The target is an EthD family reductase from an unclassified Desulfovibrio: MALKVIISYDGTGKDRFDRGYYCKNHIPHVRRVWEPFGLLDIRPFFPGIEREAQGTICISQCVFKDKAAMEAAFAAPGTQELMDDIPNFTDLPMQAGILSAMES

The starting nanobody, numbered sequentially along the chain, is: QVQLQESGGGLVQPGGSLRLSCAASGLTAKNYYWSWYRQAPGKERELVATTFNYISSSQYADSVKGRFTISRDNAKNTVSLQMNSLKPEDTAVYYCNLVVPTRGGRYDYWGQGTQVTVSS

The two are predicted to dock like this:
């Protein structure tokens, strides 16, 4: 069963977040490092008009083949390069969480 | 400035265990990661384990995988290395390392090192 992971950055509209660099540089770099370990998809979102208050200013939804794939990707040597790239687009802390769907 | 203090080294018999700890003071960054390195006499410093403060993941050198466990406590700004099934070849000075990535570079912070000796 595919596993969804949310990468998020919380802040305000005054916090630096270089959307162009993120979409054109960071996201392709994530694909290069994590796809060999089972990343199936990554999609960035920039939440809407309330960004000037404290809130989430960027979300990336990652889809991994399964939990083992996610764990292997996070442990891959190239993941350090992804973490080292964060200051090139933001000073905000990265947060990561696994999405649990409501069972119904 | 960031300062790191290691503890927990010592002399242990083969097959024994030790737990190393490292505490950071002055740490204000939100994105950073910890590593343990070791350096045996006459050898280059080598990476032993890495853990990130913001994802649940750890990396290990092949020579220690399954025997060593890196862990962190973000509330206390500490990292630990549990070393089990120790061998004479694990004898080295162990260094705590904290990395803060920056635009175009990084800050590397190092502890003074703690000696681990595995001998009969």
């Amino acid at each position: 069963m595919a596993l969804k992971v949310i990468i998020s950055y919380d802040g305000t509209g005054k916090d630096r977040f270089d959307r162009g660099y993120y979409c054109k540089n960071h996201i392709p770099h994530v694909r290069r490092v994590w796809e060999p370990f089972g990343l199936l998809d990554i999609r960035p979102f920039f939440p809407g008009i309330e960004r000037e208050a404290q809130g989430t200013i960027c979300i990336s939804q990652c889809v991994f083949k399964d939990k083992a794939a996610m764990e292997a990707a996070f442990a891959a040597p190239g993941t350090q390069e992804l973490m080292d790239d964060i200051p090139n687009f933001t000073d905000l802390p990265m947060q990561a969480g696994i999405l649990s769907a409501m069972e119904s | 400035q960031v300062q790191l203090q290691e503890s927990g080294g010592g002399l242990v018999q083969p097959g024994g265990s030790l737990r190393l700890s490292c505490a950071a003071s002055g740490l204000t960054a939100k994105n950073y990661y910890w590593s343990w390195y070791r350096q045996a006499p006459g050898k280059e410093r080598e990476l032993v384990a890495t853990t990130f403060n913001y994802i649940s993941s750890s990396q290990y050198a092949d020579s220690v995988k399954g025997r060593f466990t890196i862990s962190r406590d973000n509330a206390k700004n500490t990292v630990s290395l549990q070393m089990n099934s120790l061998k004479p070849e694990d004898t080295a000075v162990y260094y705590c390392n904290l990395v803060v990535p920056t635009r175009g570079g990084r800050y590397d912070y190092w502890g003074q090192g703690t000696q681990v000796t595995v001998s009969s």

Every structure and every effect on binding described here is predicted by computation, not measured.

The first variant makes three swaps: F52I, S57T and R103K. In CDR2, F52 rests on target Q80 and M83, and S57 hydrogen-bonds to the backbone of target F74; in CDR3, R103 touches target P87 and R16. Predicted affinity is essentially unchanged, so the start remains the reference. I52 keeps only M83, T57 shifts to target E71, and K103 still puts a positive charge near R16. The lost contacts seem dispensable or offset.

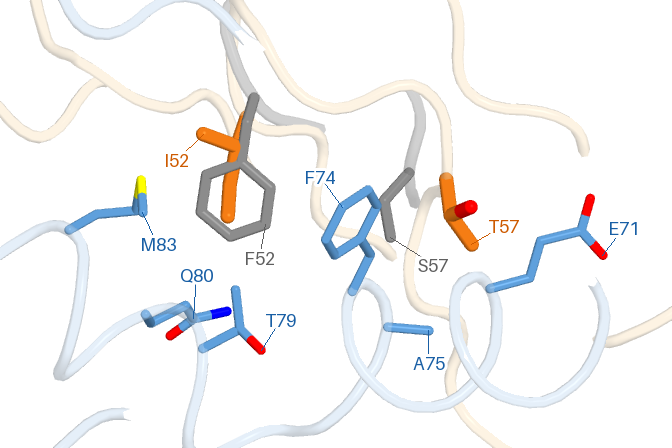
F52I and S57T near target E71, F74, Q80 and M83, with old side chains gray, new ones orange and target residues blue. Here and below, any dashes link polar atoms that lie close in one sampled model; some don't hold up in repeat predictions, and the text doesn't count them.

F52P and R103H replace the same ring on target Q80 and M83 and the same arginine beside target R16. The variant ranks worse and cannot be docked reliably. Proline may distort CDR2, but there are no contacts to check that against.

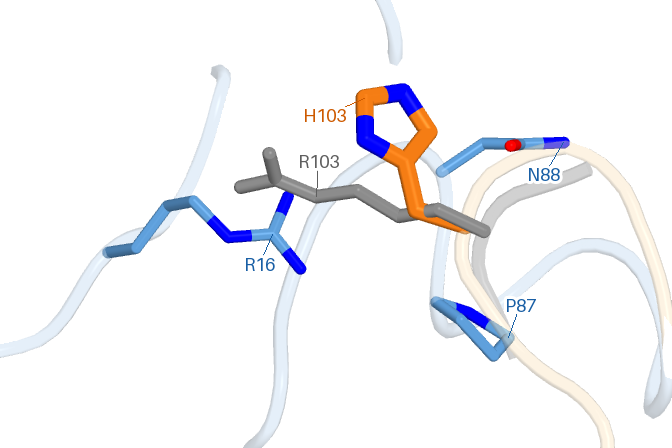
R103H with target R16, P87 and N88.

Next come N31V, Y33I and S57L. CDR1's N31 hydrogen-bonds to the target backbone at L92 and M94, Y33 to target Q80 and D84, and S57 to the F74 backbone. This variant is predicted to bind worse. Its placement is uncertain, though none of the new aliphatic side chains could supply those hydrogen bonds.

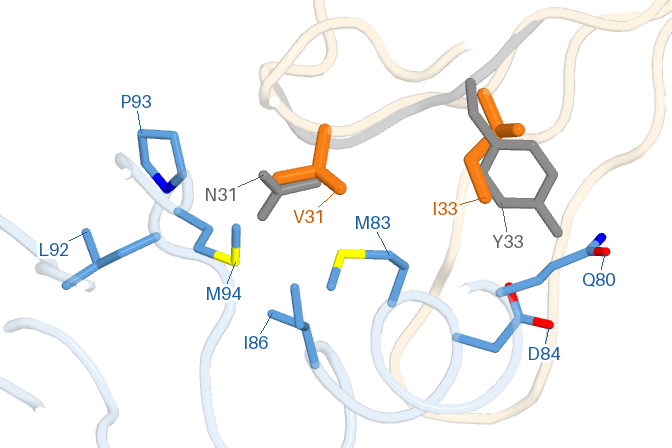
N31V and Y33I, laid onto the earlier pose, with target Q80, D84, L92 and M94.

Y54F and T102V each eliminate a hydroxyl. Y54 lies against target M83 and M94, while T102 grazes target P87. Predicted affinity is higher, and this becomes the reference. The contacts stay the same. Phenylalanine plausibly suits the two methionines by avoiding burial of a polar group, though V102 may contribute.

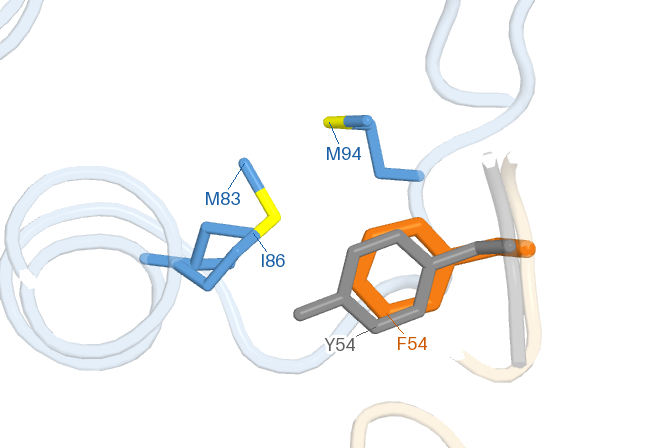
Y54F with target M83, I86 and M94.

F54V shrinks that ring on target M83 and M94, and R103T removes the charge near target R16. The ranking holds about level, and the reference stays. V54 loses M83, but binder I55 picks up M94 and T103 hydrogen-bonds to the target P87 backbone, so gains may cancel losses.

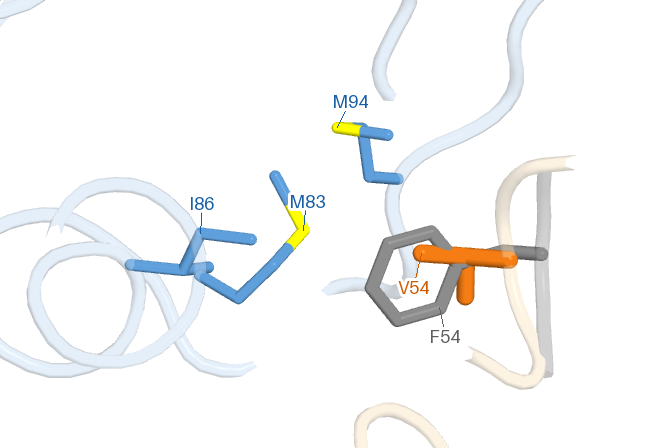
F54V with target M83, I86 and M94.

F52Y and I55L alter two CDR2 residues, the first lying on target T79, Q80 and M83, the second on target F74. The pair is expected to enhance affinity greatly and is carried forward. Y52 keeps its packing and adds a hydrogen bond to the Q80 backbone. L55 extends to the target strand at A96, G97 and I98, and binder F54 gains F74 and A96. Binder S57 and Q59 each lose a hydrogen bond, apparently a small price for a fuller hydrophobic core.

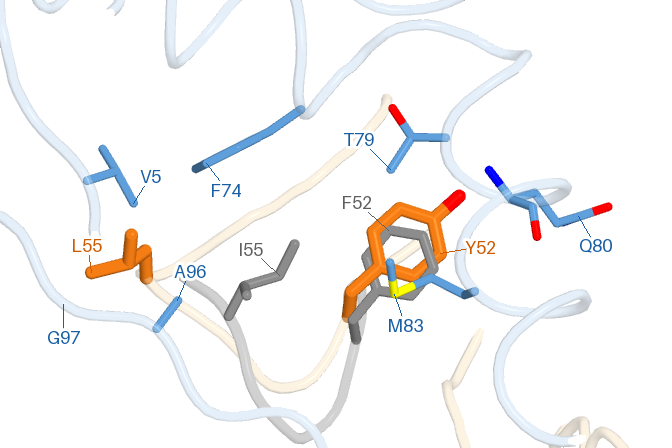
F52Y and I55L with target F74, Q80, M83, A96 and G97.

The next variant combines F54Y, V99R and R103G. F54 now contacts target F74, M83, M94 and A96; V99 only brushes target D84, and R103 sits on target P87. Predicted affinity is lower. R99 hydrogen-bonds to target Q80, but Y54 touches just M94 and Q95, and binder L55 leaves A96 and I98. The hydroxyl may be displacing CDR2 from its hydrophobic seat.

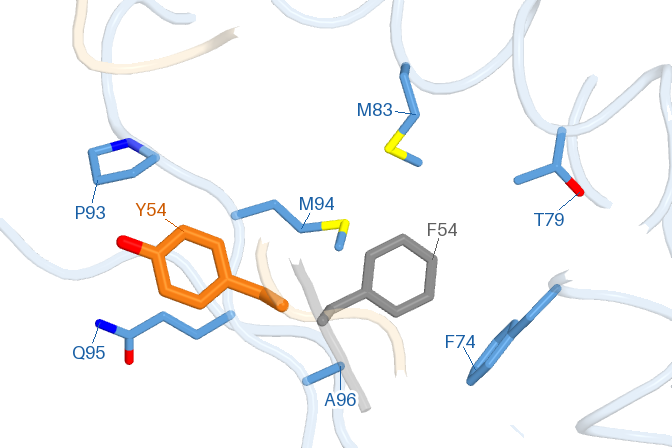
F54Y with target F74, M83, M94, Q95 and A96.

P101L and V102T change CDR3 where P101 meets target D84 and P87 and V102 skims P87. The result ranks worse. L101 touches target M83 and P87, and binder R103 gains a salt bridge to target D91. However, binder F54 loses F74 and A96 and L55 loses A96, which may outweigh that gain.

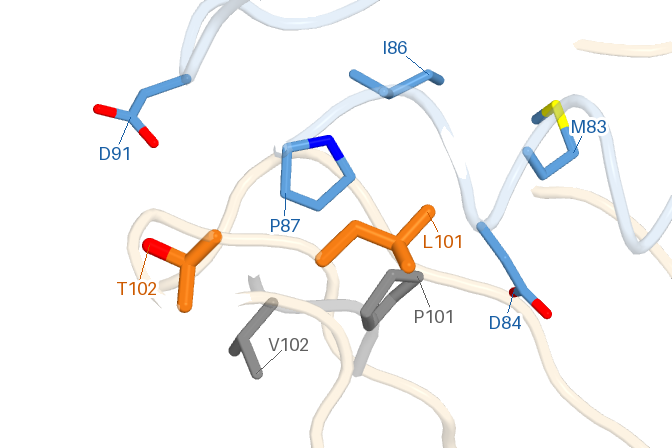
P101L and V102T with target M83, D84, P87 and D91.

S58N, at a residue marginally touching target F74 and A75, is paired with P101L over target D84 and P87. Binding is predicted to be worse. L101 keeps both contacts and N58 stays peripheral, while binder F54 slips off F74, M83 and A96. That slip is a likely cost, though its cause is unclear.

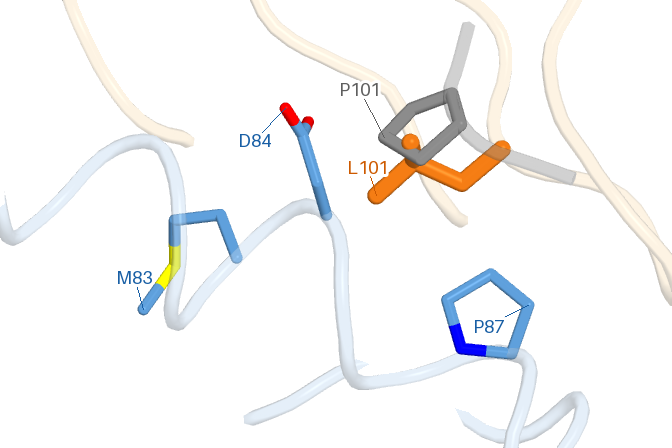
P101L with target M83, D84 and P87.

F54Y and P101L are then tried together, changing the ring among target F74, M83, M94 and A96 and the proline on target D84 and P87. Predicted affinity is much lower. L101 holds the proline's contacts, but Y54 again ends up at M94 and Q95, with binder L55 off A96 and I98. The repeated pattern suggests the hydroxyl fits poorly here.

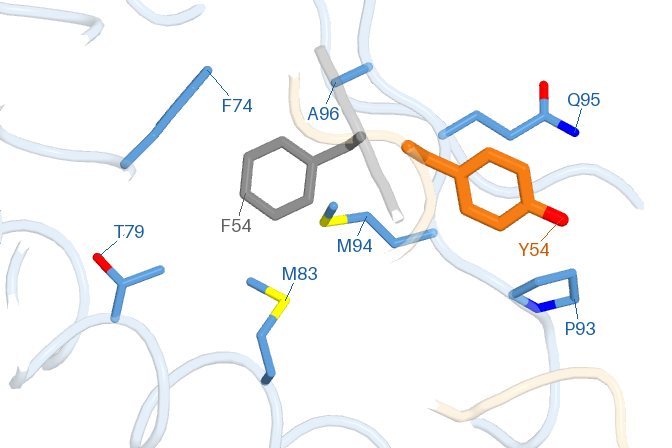
F54Y with target F74, M83, M94, Q95 and A96.

L55F enlarges the residue covering target F74 and A96 through I98, and S57K lengthens another neighbor of F74. These swaps are expected to reduce affinity sharply. F55 loses only G97, and K57 moves to target E71 without a salt bridge. Crowding is possible, but the contacts hardly explain so large a drop.

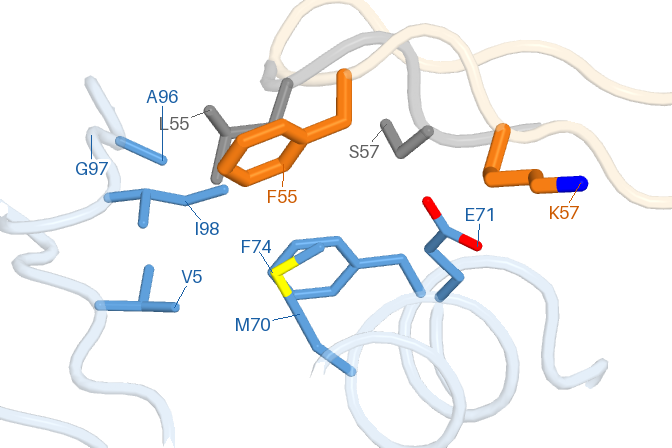
L55F and S57K with target E71, F74, A96, G97 and I98.

V99R, P101L and R103G together rework CDR3, where V99 is just within reach of target D84, P101 rests on D84 and P87, and R103 lies near target R16. The variant is predicted to bind better and becomes the reference. R99 forms a salt bridge with D84, while binder R106 trades its own for a hydrogen bond to that residue's backbone. L101 covers P87, and the G103 backbone bonds to target D91, with the like-charge pairing at R16 gone. All three swaps appeared in poorer variants, so the benefit probably depends on combining them and keeping CDR2 seated.

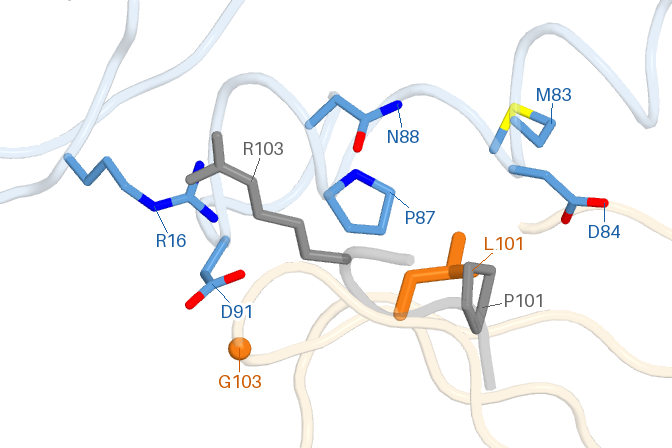
P101L and R103G with target R16, D84, P87 and D91.

Y52Q, F54D and S57V replace the tyrosine on target T79, Q80 and M83, the phenylalanine in the hydrophobic patch, and the serine on target F74. This ranks far worse. V57 keeps F74, but Q52 makes little contact, D54 retains only M94, and binder L55 loses A96 and I98. Removing both rings and putting a charge against nonpolar residues probably undoes the core.

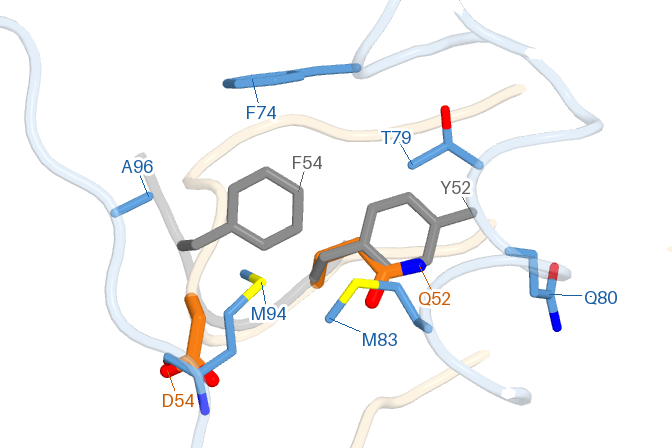
Y52Q and F54D with target F74, Q80, M83, M94 and A96.

R99K, L101V and G103K revisit the salt bridge to target D84, the contact with P87 and the backbone bond to D91. Predicted affinity is far lower. The latter two interactions survive, but K99 fails to bridge to D84, even though binder R106 does so again, and L55 loses target I98. Lysine may lack the reach and geometry of arginine at 99.

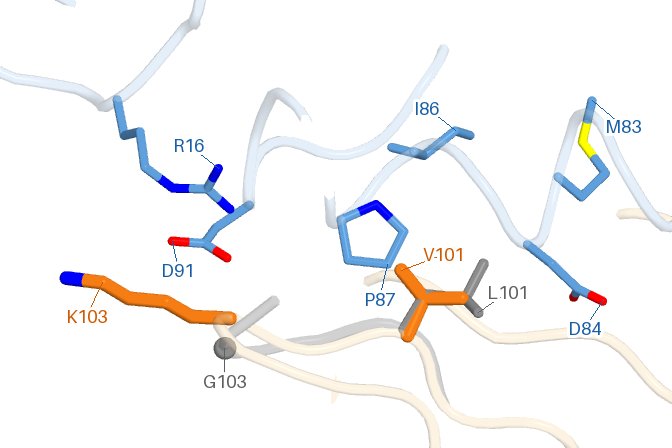
L101V and G103K with target R16, D84, P87 and D91.

G103L and G105L add side chains to glycines that respectively bond to target D91 and lie at the edge of P87. The change is expected to reduce affinity. Neither leucine gains packing, and binder F54 loses target F74, M83 and A96. Perhaps a less flexible CDR3 shifts the whole nanobody.

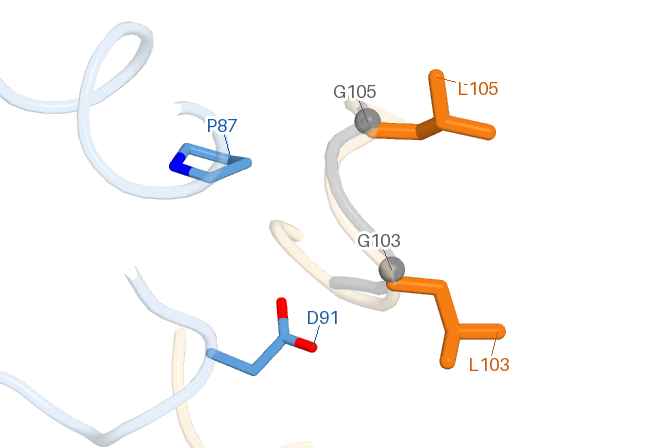
G103L and G105L with target P87 and D91.

L55I, S57G and L101P alter residues resting, respectively, on target F74, A96 and I98, on F74, and on P87. The variant is predicted to bind much worse. P101 regains target D84, but I55 trades A96 and I98 for M83, G57 scarcely reaches F74, and binder F54 loses F74 and A96. Isoleucine's branching, as in the starting design, seems less suited to reaching the strand.

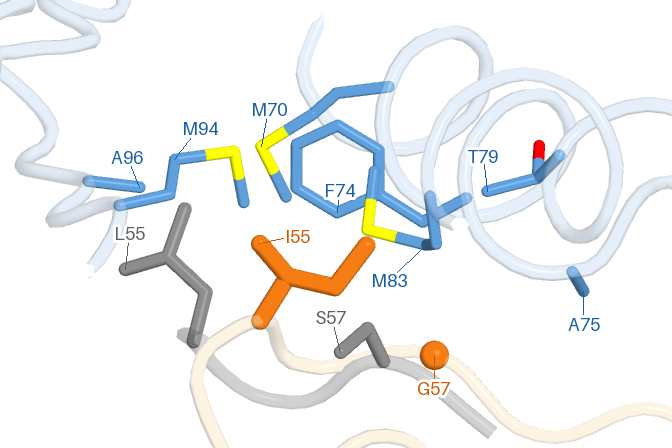
L55I and S57G with target F74, M83 and A96.

The best design carries F52Y, Y54F, I55L, V99R, P101L, T102V and R103G, and ranks far better than the start, with a confidently modelled interface: QVQLQESGGGLVQPGGSLRLSCAASGLTAKNYYWSWYRQAPGKERELVATTYNFLSSSQYADSVKGRFTISRDNAKNTVSLQMNSLKPEDTAVYYCNLRVLVGGGRYDYWGQGTQVTVSS

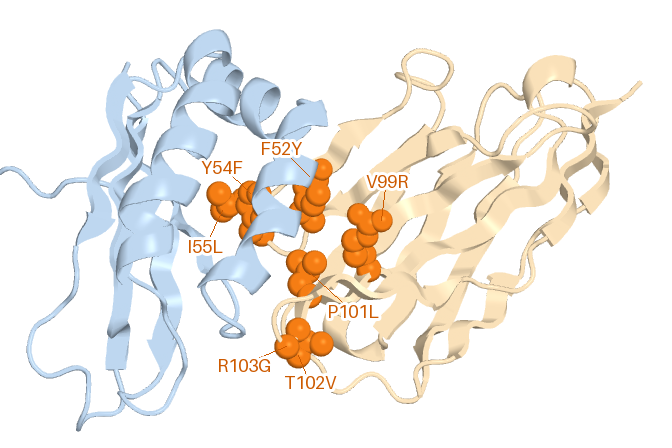
The final complex, target pale blue and binder pale orange, with side chains that differ from the start as orange spheres.

For this target, the predictions favor a hydrophobic CDR2 core: binder F54 and L55 covering target F74, M83, M94, A96 and I98, with Y52 alongside, bonded to the Q80 backbone. Around it they favor hydrogen-bonding side chains at binder 31 and 33, facing the target's 91–94 loop and Q80 and D84, and a serine at 57 beside F74. In CDR3 they favor R99 paired with target D84, L101 on P87 and G103 near D91, taken as a set. They disfavor a hydroxyl or charge at binder 54, a ring or beta branch at 55, lysine at 99 and added bulk at the CDR3 glycines, although every such swap was tested alongside others. Above all, new contacts at the rim tend not to pay when F54 and L55 lose their hold on the hydrophobic patch.